# Reading the interface between a minibinder and an IS982 family transposase

The starting design is a 63-residue minibinder with three helices. It lays its second helix along a largely helical, hydrophobic surface of the target, an IS982 family transposase from Bacilli.

Starting design: MKYSEFSKKLKKEVKGKDEDDIQQILMLAELQILENGKLPSEAEFSEEEAERYIKILKKIKKQ

Target: MRSSKYTEHYTDTFITFKKIMRTVSNIYHNCVPDKIKNRRNTDQLKQRDTVIIACVIWGIINGYTIQRATYRAVCSILFPNGDFPSRSRFTRLSSNLAYTIKIIRYFFIKKLTKGELVGIIDSFPSPL

The two are predicted to dock like this:
């Protein structure tokens, strides 16, 4: 029936990644301005912005404390066929997405509270 | 408090919410960690920040 505790953990983790991707993609496509989405050199990227963001979030949820551990897990569990950037490129892409992540968090809060942001997460104006 | 402590606090203090709602709040906290350029082991949340996330969890309508 069950193969092992670790096998079930990885299966549940993959399902969690798909849920993260759905949320990130929805907010990214609906709320992030095209100017930010349409960065130069995007045609050379192996993975979209939403995938990179979801991988980093997924790593935190799974308790990986350093980015190298996240990268190894992503490559072995989520993208075993090697269709993923190098570790140095992954790190650079993650860093370059800080502003996009700020926008996603703002609109995620707005979505969850149905636009009632007063007094919940203070003082951060719209990044737009 | 640390992210792991916040996760435990969230599940303990707001019983009756399903796991998906809790995971959405944890995702907000993770986005904050990433926005600040921190590693999860470096991240600390003030009591005020934790209470704000708990307020958001309470505002999520029951499914």
């Amino acid at each position: 029936m069950r193969s092992s505790k670790y096998t079930e953990h990885y299966t549940d983790t993959f399902i969690t990644f798909k849920k993260i991707m759905r949320t990130v993609s929805n907010i990214y496509h609906n709320c992030v301005p095209d100017k930010i989405k349409n960065r130069r050199n995007t045609d050379q990227l192996k993975q979209r912005d939403t995938v990179i963001i979801a991988c980093v979030i997924w790593g935190i949820i799974n308790g990986y404390t350093i980015q190298r551990a996240t990268y190894r897990a992503v490559c072995s569990i989520l993208f075993p066929n090697g269709d993923f950037p190098s570790r140095s490129r992954f790190t650079r892409l993650s860093s370059n997405l800080a502003y996009t992540i700020k926008i996603i968090r703002y609109f995620f809060i707005k979505k969850l509270t149905k636009g009632e942001l007063v007094g919940i997460i203070d003082s951060f104006p719209s990044p737009l | 408090m640390k992210y792991s402590e916040f996760s435990k606090k969230l599940k303990k203090e707001v019983k009756g919410k399903d796991e998906d709602d809790i995971q959405q709040i944890l995702m907000l906290a993770e986005l904050q960690i990433l926005e600040n350029g921190k590693l999860p082991s470096e991240a600390e949340f003030s009591e005020e920040e934790a209470e704000r996330y708990i307020k958001i969890l309470k505002k999520i309508k029951k499914q």

On helix 2, binder Met27, Leu28, Leu31 and Leu34 cover a patch that includes target Ile57, Ile60, Ile101 and Phe108. Binder Asp20 and Glu35 form salt bridges with target Lys19 and Arg105, respectively. Helix 3 rests against target Leu112 and Ile120, while helix 1 touches target Ile60.

All structures and scored outcomes here are computed, and none has been checked by experiment. Each candidate is built on and compared with the template, meaning the best design so far. Substitutions always refer to the binder.

## 1. E30I and L31Y

Binder Glu30 touches target Ile60 and Ile61, and binder Leu31 meets target Ile57, Ile101 and Arg105. What do isoleucine and tyrosine do here?

Prediction: The candidate scores far below the starting design, which remains the template. No reliable pose emerges, possibly because the tyrosine ring is too bulky.

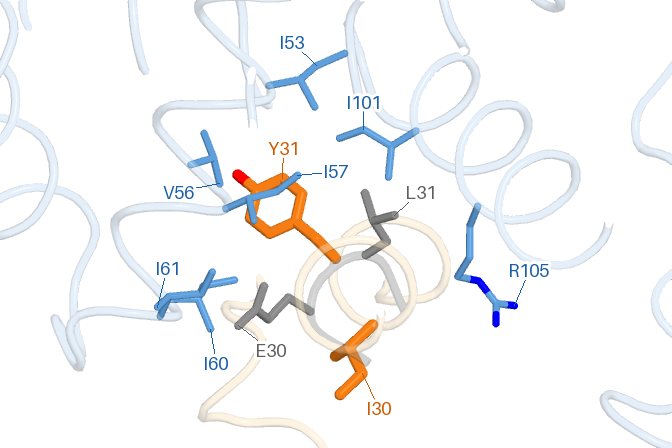
L31Y and E30I overlaid on the template's pose, with old side chains gray, new ones orange and target residues, including Ile57, Ile60 and Ile101, blue. In every panel, a dashed line is a polar contact in that particular model; some don't hold up in repeat predictions, and the text doesn't count them.

## 2. M27L and L31F

Binder Met27 lies against target Thr23, Ile57 and Phe108, a turn from where binder Leu31 meets target Ile101. How do two different hydrophobic shapes fare?

Prediction: They are predicted to destabilize the complex greatly and are dropped. The binder cannot be placed with confidence, suggesting that hydrophobicity alone is insufficient.

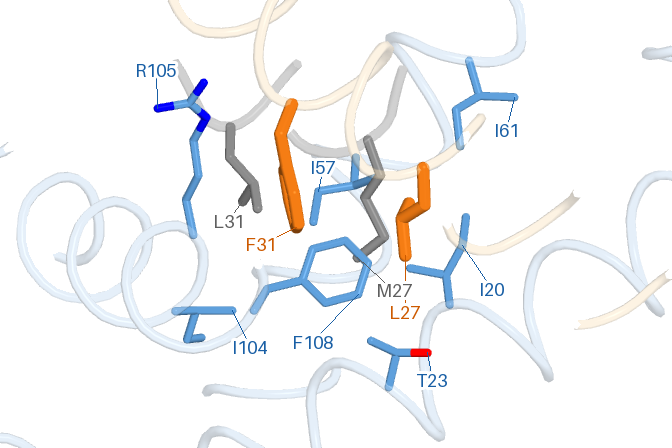
L31F and M27L near target Thr23, Ile57 and Phe108.

## 3. Q23L and L31M

On helix 2, binder Gln23 has no steady partner, while binder Leu31 contacts target Ile57, Ile101 and Arg105. What follows from leucine at 23 and methionine at 31?

Prediction: Far superior by the score, this candidate becomes the template. Binder Leu23 meets target Lys19 and Ile20, and binder Met31 keeps the old contacts while reaching target Ile104 and Phe108. Hydrogen bonds also appear between the backbone of binder Leu28 and target Arg105, and between binder Glu30 and the backbone of target Ile61. Wider hydrophobic coverage probably helps, though neither substitution can be credited alone.

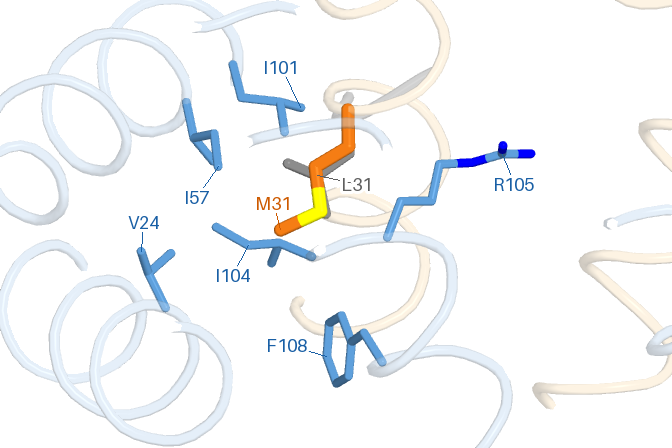
L31M among target Ile57, Ile101, Ile104 and Phe108.

## 4. M27Y and E35Y

Binder Met27 now touches target Ile20, Thr23 and Phe108. Binder Glu35 rests on target Lys102 and pairs with target Arg105. What happens with tyrosine at both positions?

Prediction: The candidate is predicted to bind much worse, so the template stays. Its pose is unresolved; crowding at 27 and loss of charge at 35 are possible contributors.

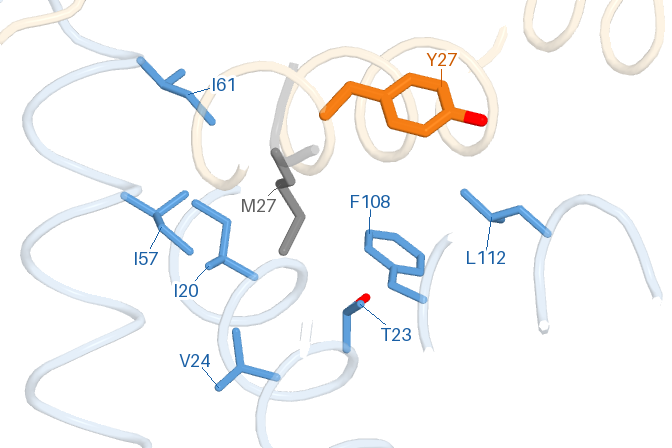
M27Y overlaid on the template's pose, near target Ile20, Thr23 and Phe108.

## 5. L28F and I56G

Binder Leu28 contacts target Phe108, Ile109 and Leu112, and binder Ile56 on helix 3 contacts target Leu112, Thr113 and Ile120. What if one side chain grows and the other disappears?

Prediction: This pair is far inferior by the score and is discarded. No dependable pose is found. The ring may crowd the interface, while glycine removes packing surface and tends to weaken helices.

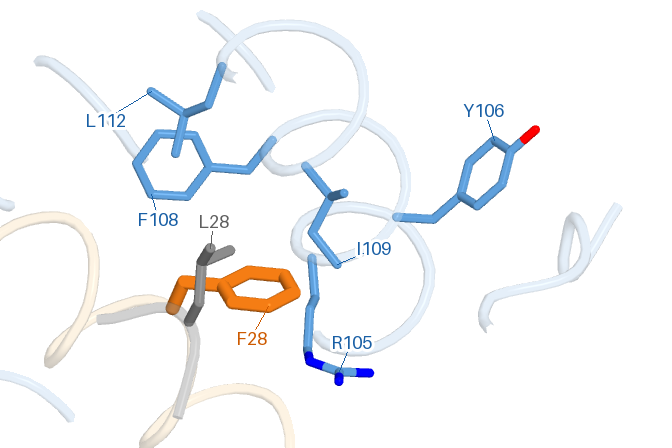
L28F overlaid on the template's pose, beside target Phe108, Ile109 and Leu112.

## 6. L28A and E30S

Binder Leu28 covers target Phe108, Ile109 and Leu112, while binder Glu30 lies over target Ile60 and Ile61. What does shortening both do?

Prediction: The score is about level, and the template is retained. Binder Ala28 keeps only target Phe108, and binder Ser30 touches target Ile57 and Ile60. Binder Tyr3 and Leu26 gain target Ile61, but binder Lys59 loses its salt bridge to target Glu116. Gains and losses may cancel.

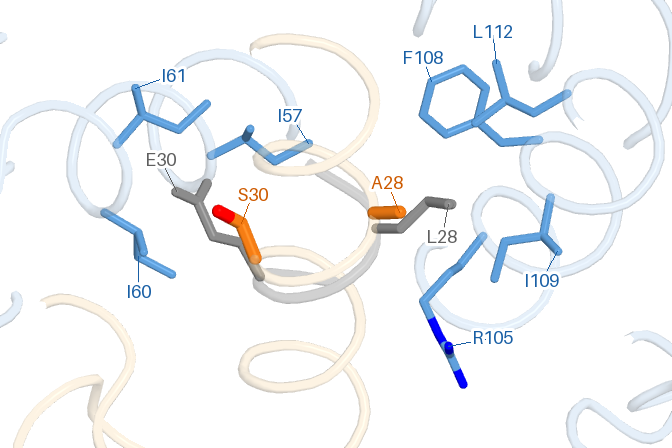
L28A and E30S with target Ile57, Ile60 and Phe108.

## 7. L23N and M31I

Binder Leu23 rests on target Lys19 and Ile20, and binder Met31 reaches target Ile57, Ile101, Ile104, Arg105 and Phe108. How do asparagine and isoleucine compare?

Prediction: They score far below the template and are not kept. The binding position becomes uncertain. Asparagine likely suits the nonpolar contact poorly, and isoleucine, branched close to the backbone, may lack methionine's reach.

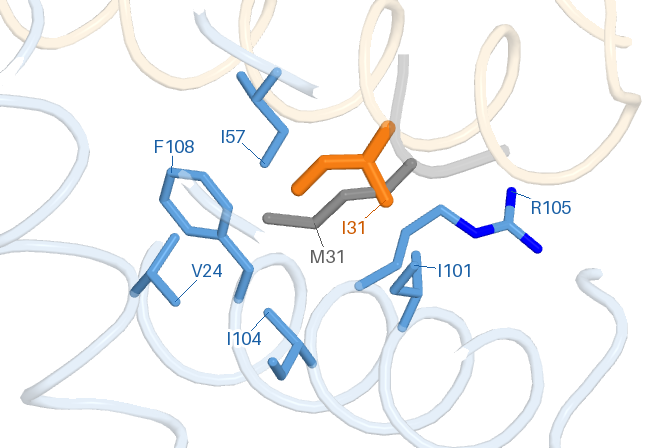
M31I among target Ile57, Ile101, Ile104 and Phe108.

## 8. L23E and I56M

Binder Leu23 touches target Lys19 and Ile20, while binder Ile56 meets target Leu112, Thr113 and Ile120. What comes of an acid at 23 and a longer chain at 56?

Prediction: Binding is predicted to be worse, leaving the template unchanged. Binder Glu23 forms a salt bridge with target Lys19 but leaves target Ile20, and binder Met56 trades target Leu112 for Ile109. The new charge pair may not repay the lost hydrophobic contact.

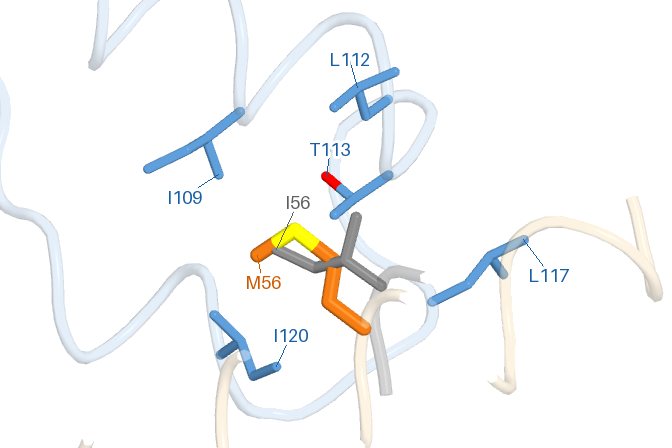
I56M beside target Ile109, Leu112, Thr113 and Ile120.

## 9. M31W and L34N

Binder Met31 sits among target Ile57, Ile101 and Phe108, and binder Leu34 covers target Val56, Ile60 and Ile101. What do a large ring and a small amide bring?

Prediction: A large destabilization is predicted, and neither is carried forward. With no credible pose, overfilling at 31 and burial of a polar group at 34 remain inferences.

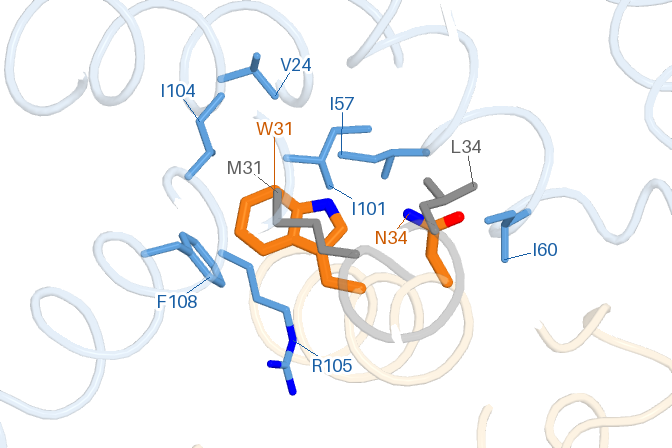
M31W and L34N near target Ile57, Ile60, Ile101 and Phe108.

## 10. Q32M and L34T

On helix 2, binder Gln32 hydrogen-bonds to target Arg105, and binder Leu34 touches target Val56, Ile60 and Ile101. What if the first becomes nonpolar and the second more polar?

Prediction: The candidate is far inferior by the score, and the template stands. No convincing arrangement emerges. Methionine gives up the hydrogen-bonding amide, and threonine may be too short and polar for the patch.

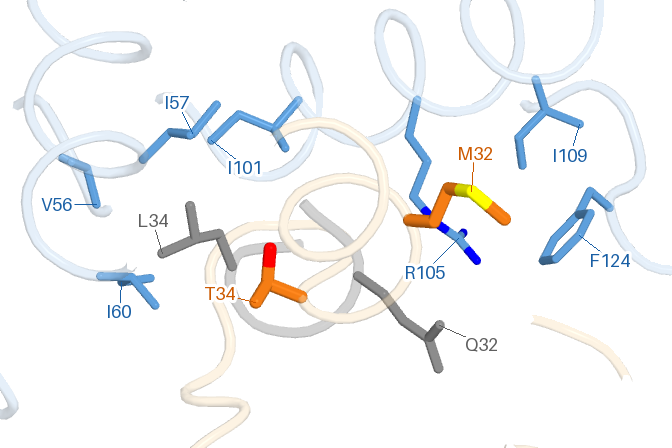
L34T and Q32M overlaid on the template's pose, near target Val56, Ile60, Ile101 and Arg105.

## 11. E30A and E35M

Binder Glu30 touches target Ile60 and hydrogen-bonds to the backbone of target Ile61. Binder Glu35 touches target Lys102 and pairs with target Arg105. What does removing both acids do?

Prediction: The pair is predicted to stabilize the complex and joins the template. Binder Ala30 sits on target Ile60, and binder Met35 lies along target Lys102 and Arg105. Binder Tyr3 and Leu26 gain target Ile61, and binder Ile33 gains target Ile60. Alanine may let its neighbours approach, while methionine may suit the hydrocarbon stems of the basic residues. Their separate effects are unknown.

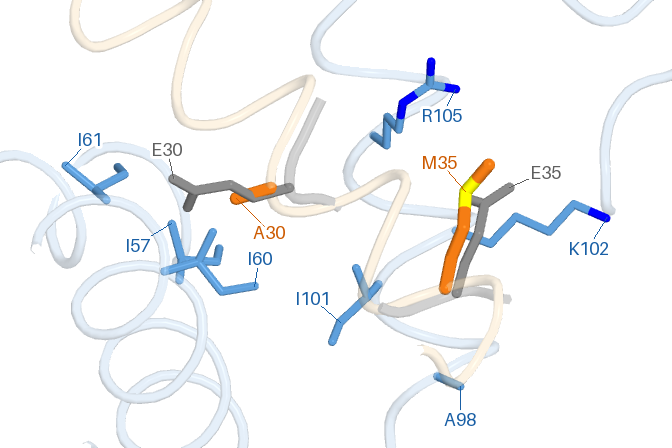
E35M and E30A with target Ile60, Ile61, Lys102 and Arg105.

## 12. M31R and L39K

Binder Met31 contacts target Ile57, Ile101, Arg105 and Phe108, while binder Leu39, in a loop, only grazes target Thr65. How do two positive charges fare?

Prediction: Much worse binding is predicted, so both are dropped. The pose is uncertain, plausibly because arginine brings charge into a hydrophobic site beside target Arg105.

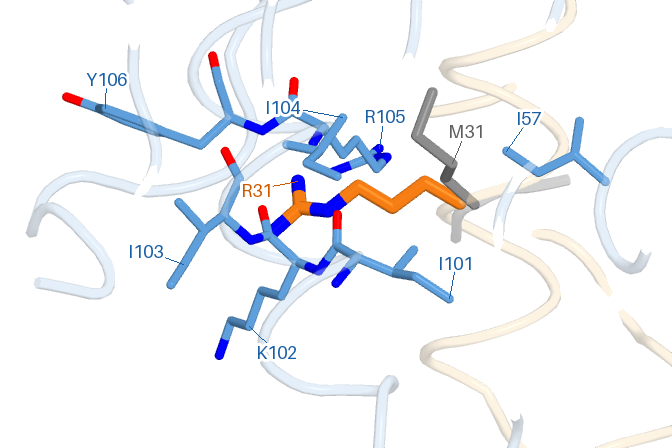
M31R overlaid on the template's pose, near target Ile57, Ile101 and Arg105.

## 13. L34I and Y53F

Binder Leu34 meets target Val56, Ile57, Ile60 and Ile101, and binder Tyr53 on helix 3 hydrogen-bonds to target Arg105. What follows from moving a branch and removing a hydroxyl?

Prediction: The candidate scores below the template and is set aside. Binder Ile34 keeps the same partners, but binder Phe53 loses the hydrogen bond, and binder Met35 loses contact with target Arg105. Poorer engagement of that arginine may be responsible, although shape at 34 could also matter.

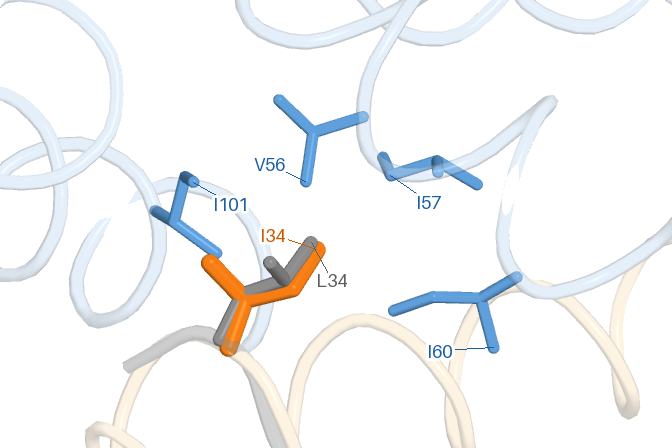
L34I against target Val56, Ile57, Ile60 and Ile101.

## 14. L26F and P40N

Binder Leu26 on helix 2 touches target Ile61, and binder Pro40 in the loop touches target Ile60 and Thr65. What do phenylalanine and asparagine change?

Prediction: By the score they are far inferior, and the template holds. Binder Phe26 keeps target Ile61, but binder Asn40 loses target Ile60. Despite new loop contacts, the backbone hydrogen bond to target Arg105 and the salt bridge to target Glu116 disappear. Proline's rigidity may help seat the binder.

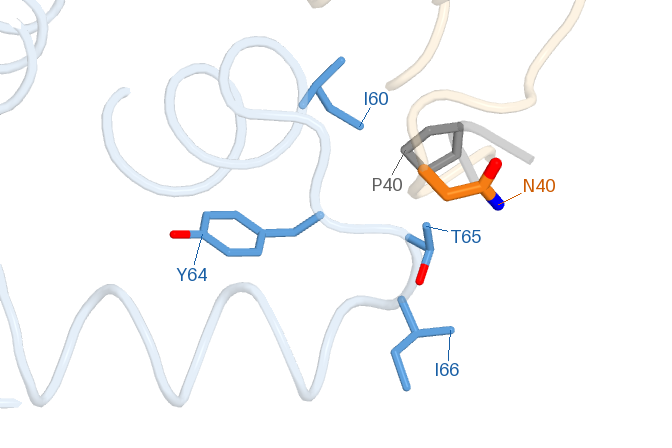
P40N near target Ile60, Tyr64 and Thr65.

## 15. L26W and M27Y

Binder Leu26 meets target Ile61, while binder Met27 spans target Ile20, Thr23, Ile57 and Phe108. How do adjacent aromatic rings perform?

Prediction: They are predicted to destabilize the complex greatly and are not retained. Binder Trp26 still touches target Ile61, and binder Tyr27 exchanges target Ile57 for Ile61. These modest contact changes do not explain so large a drop.

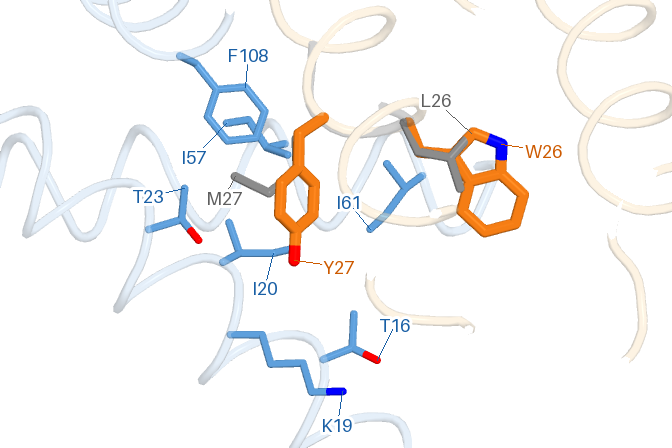
M27Y and L26W with target Ile20, Thr23, Ile57, Ile61 and Phe108.

## 16. L23D and M35L

Binder Leu23 covers target Thr16, Lys19 and Ile20, and binder Met35 lies along target Lys102 and Arg105. What happens with aspartate and leucine?

Prediction: This candidate scores far below the template, which is kept. Binder Asp23 pairs with target Lys19 but leaves target Ile20, and binder Leu35 adds target Ile101. The pose shifts, and binder Met27 loses target Ile57 and Phe108. That loss of central packing probably outweighs the salt bridge.

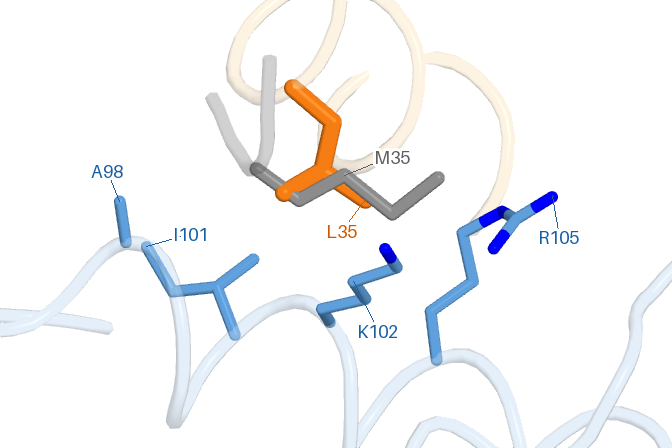
M35L beside target Ile101, Lys102 and Arg105.

## 17. Y3M and M27K

Binder Tyr3 on helix 1 touches target Ile60 and Ile61, and binder Met27 contacts target Ile20, Thr23, Ile57 and Phe108. How do methionine and lysine compare?

Prediction: The candidate is predicted to bind worse and is not adopted. Binder Met3 loses target Ile61, while binder Lys27 hydrogen-bonds to target Thr23 but loses target Ile57. Lysine's flexible stem may only partly replace methionine.

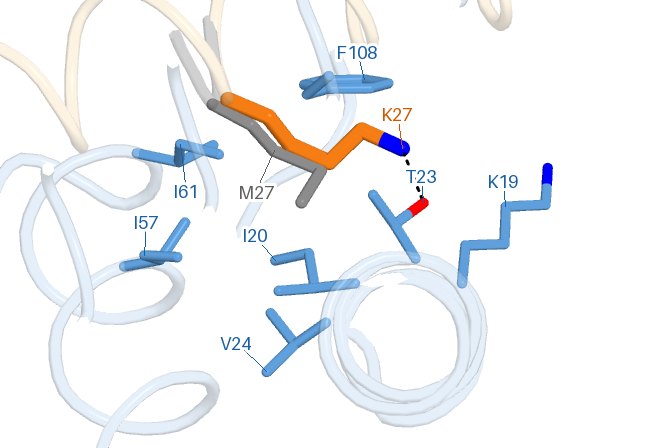
M27K among target Ile20, Thr23, Ile57 and Phe108.

## The resulting design and what the target favors

Candidate 11 is the best overall. It carries Q23L, E30A, L31M and E35M, scores far above the starting design and has a confidently predicted interface.

Final design: MKYSEFSKKLKKEVKGKDEDDILQILMLAAMQILMNGKLPSEAEFSEEEAERYIKILKKIKKQ

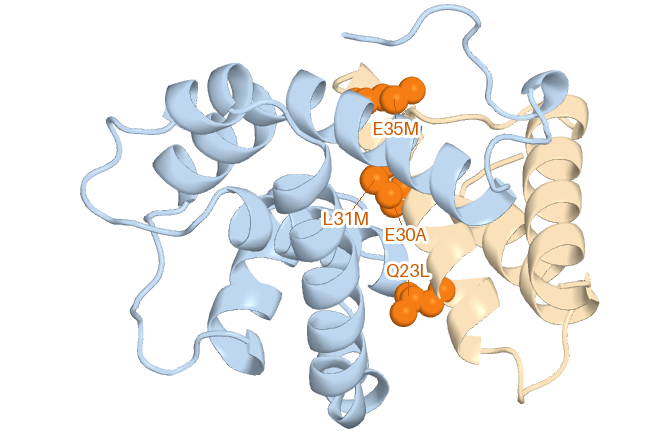
The final complex, with the target pale blue, the binder pale orange and side chains that differ from the start as orange spheres.

The predictions favor a hydrophobic face on binder helix 2. Leucine at 23 covers target Ile20, flexible methionines at 27 and 31 reach target Ile57 and Phe108, and leucine at 34 covers target Val56, Ile60 and Ile101. They also favor a small residue at 30, facing target Ile60, together with methionine at 35 along target Lys102 and Arg105. Around this core, the favored design retains binder Tyr3, Pro40 and Ile56 for packing and binder Tyr53 for its hydrogen bond. Binder position 28 tolerates alanine, at least alongside serine at 30.

Because substitutions come in pairs, rules for single positions remain inferences. On the binder, the predictions disfavor aromatic rings at 26, 27, 28 and 31, charge or branching near the backbone at 31, and polar residues at 23 and 34. At this largely nonpolar site, they favor well-fitted hydrophobic contact over added bulk or an extra salt bridge.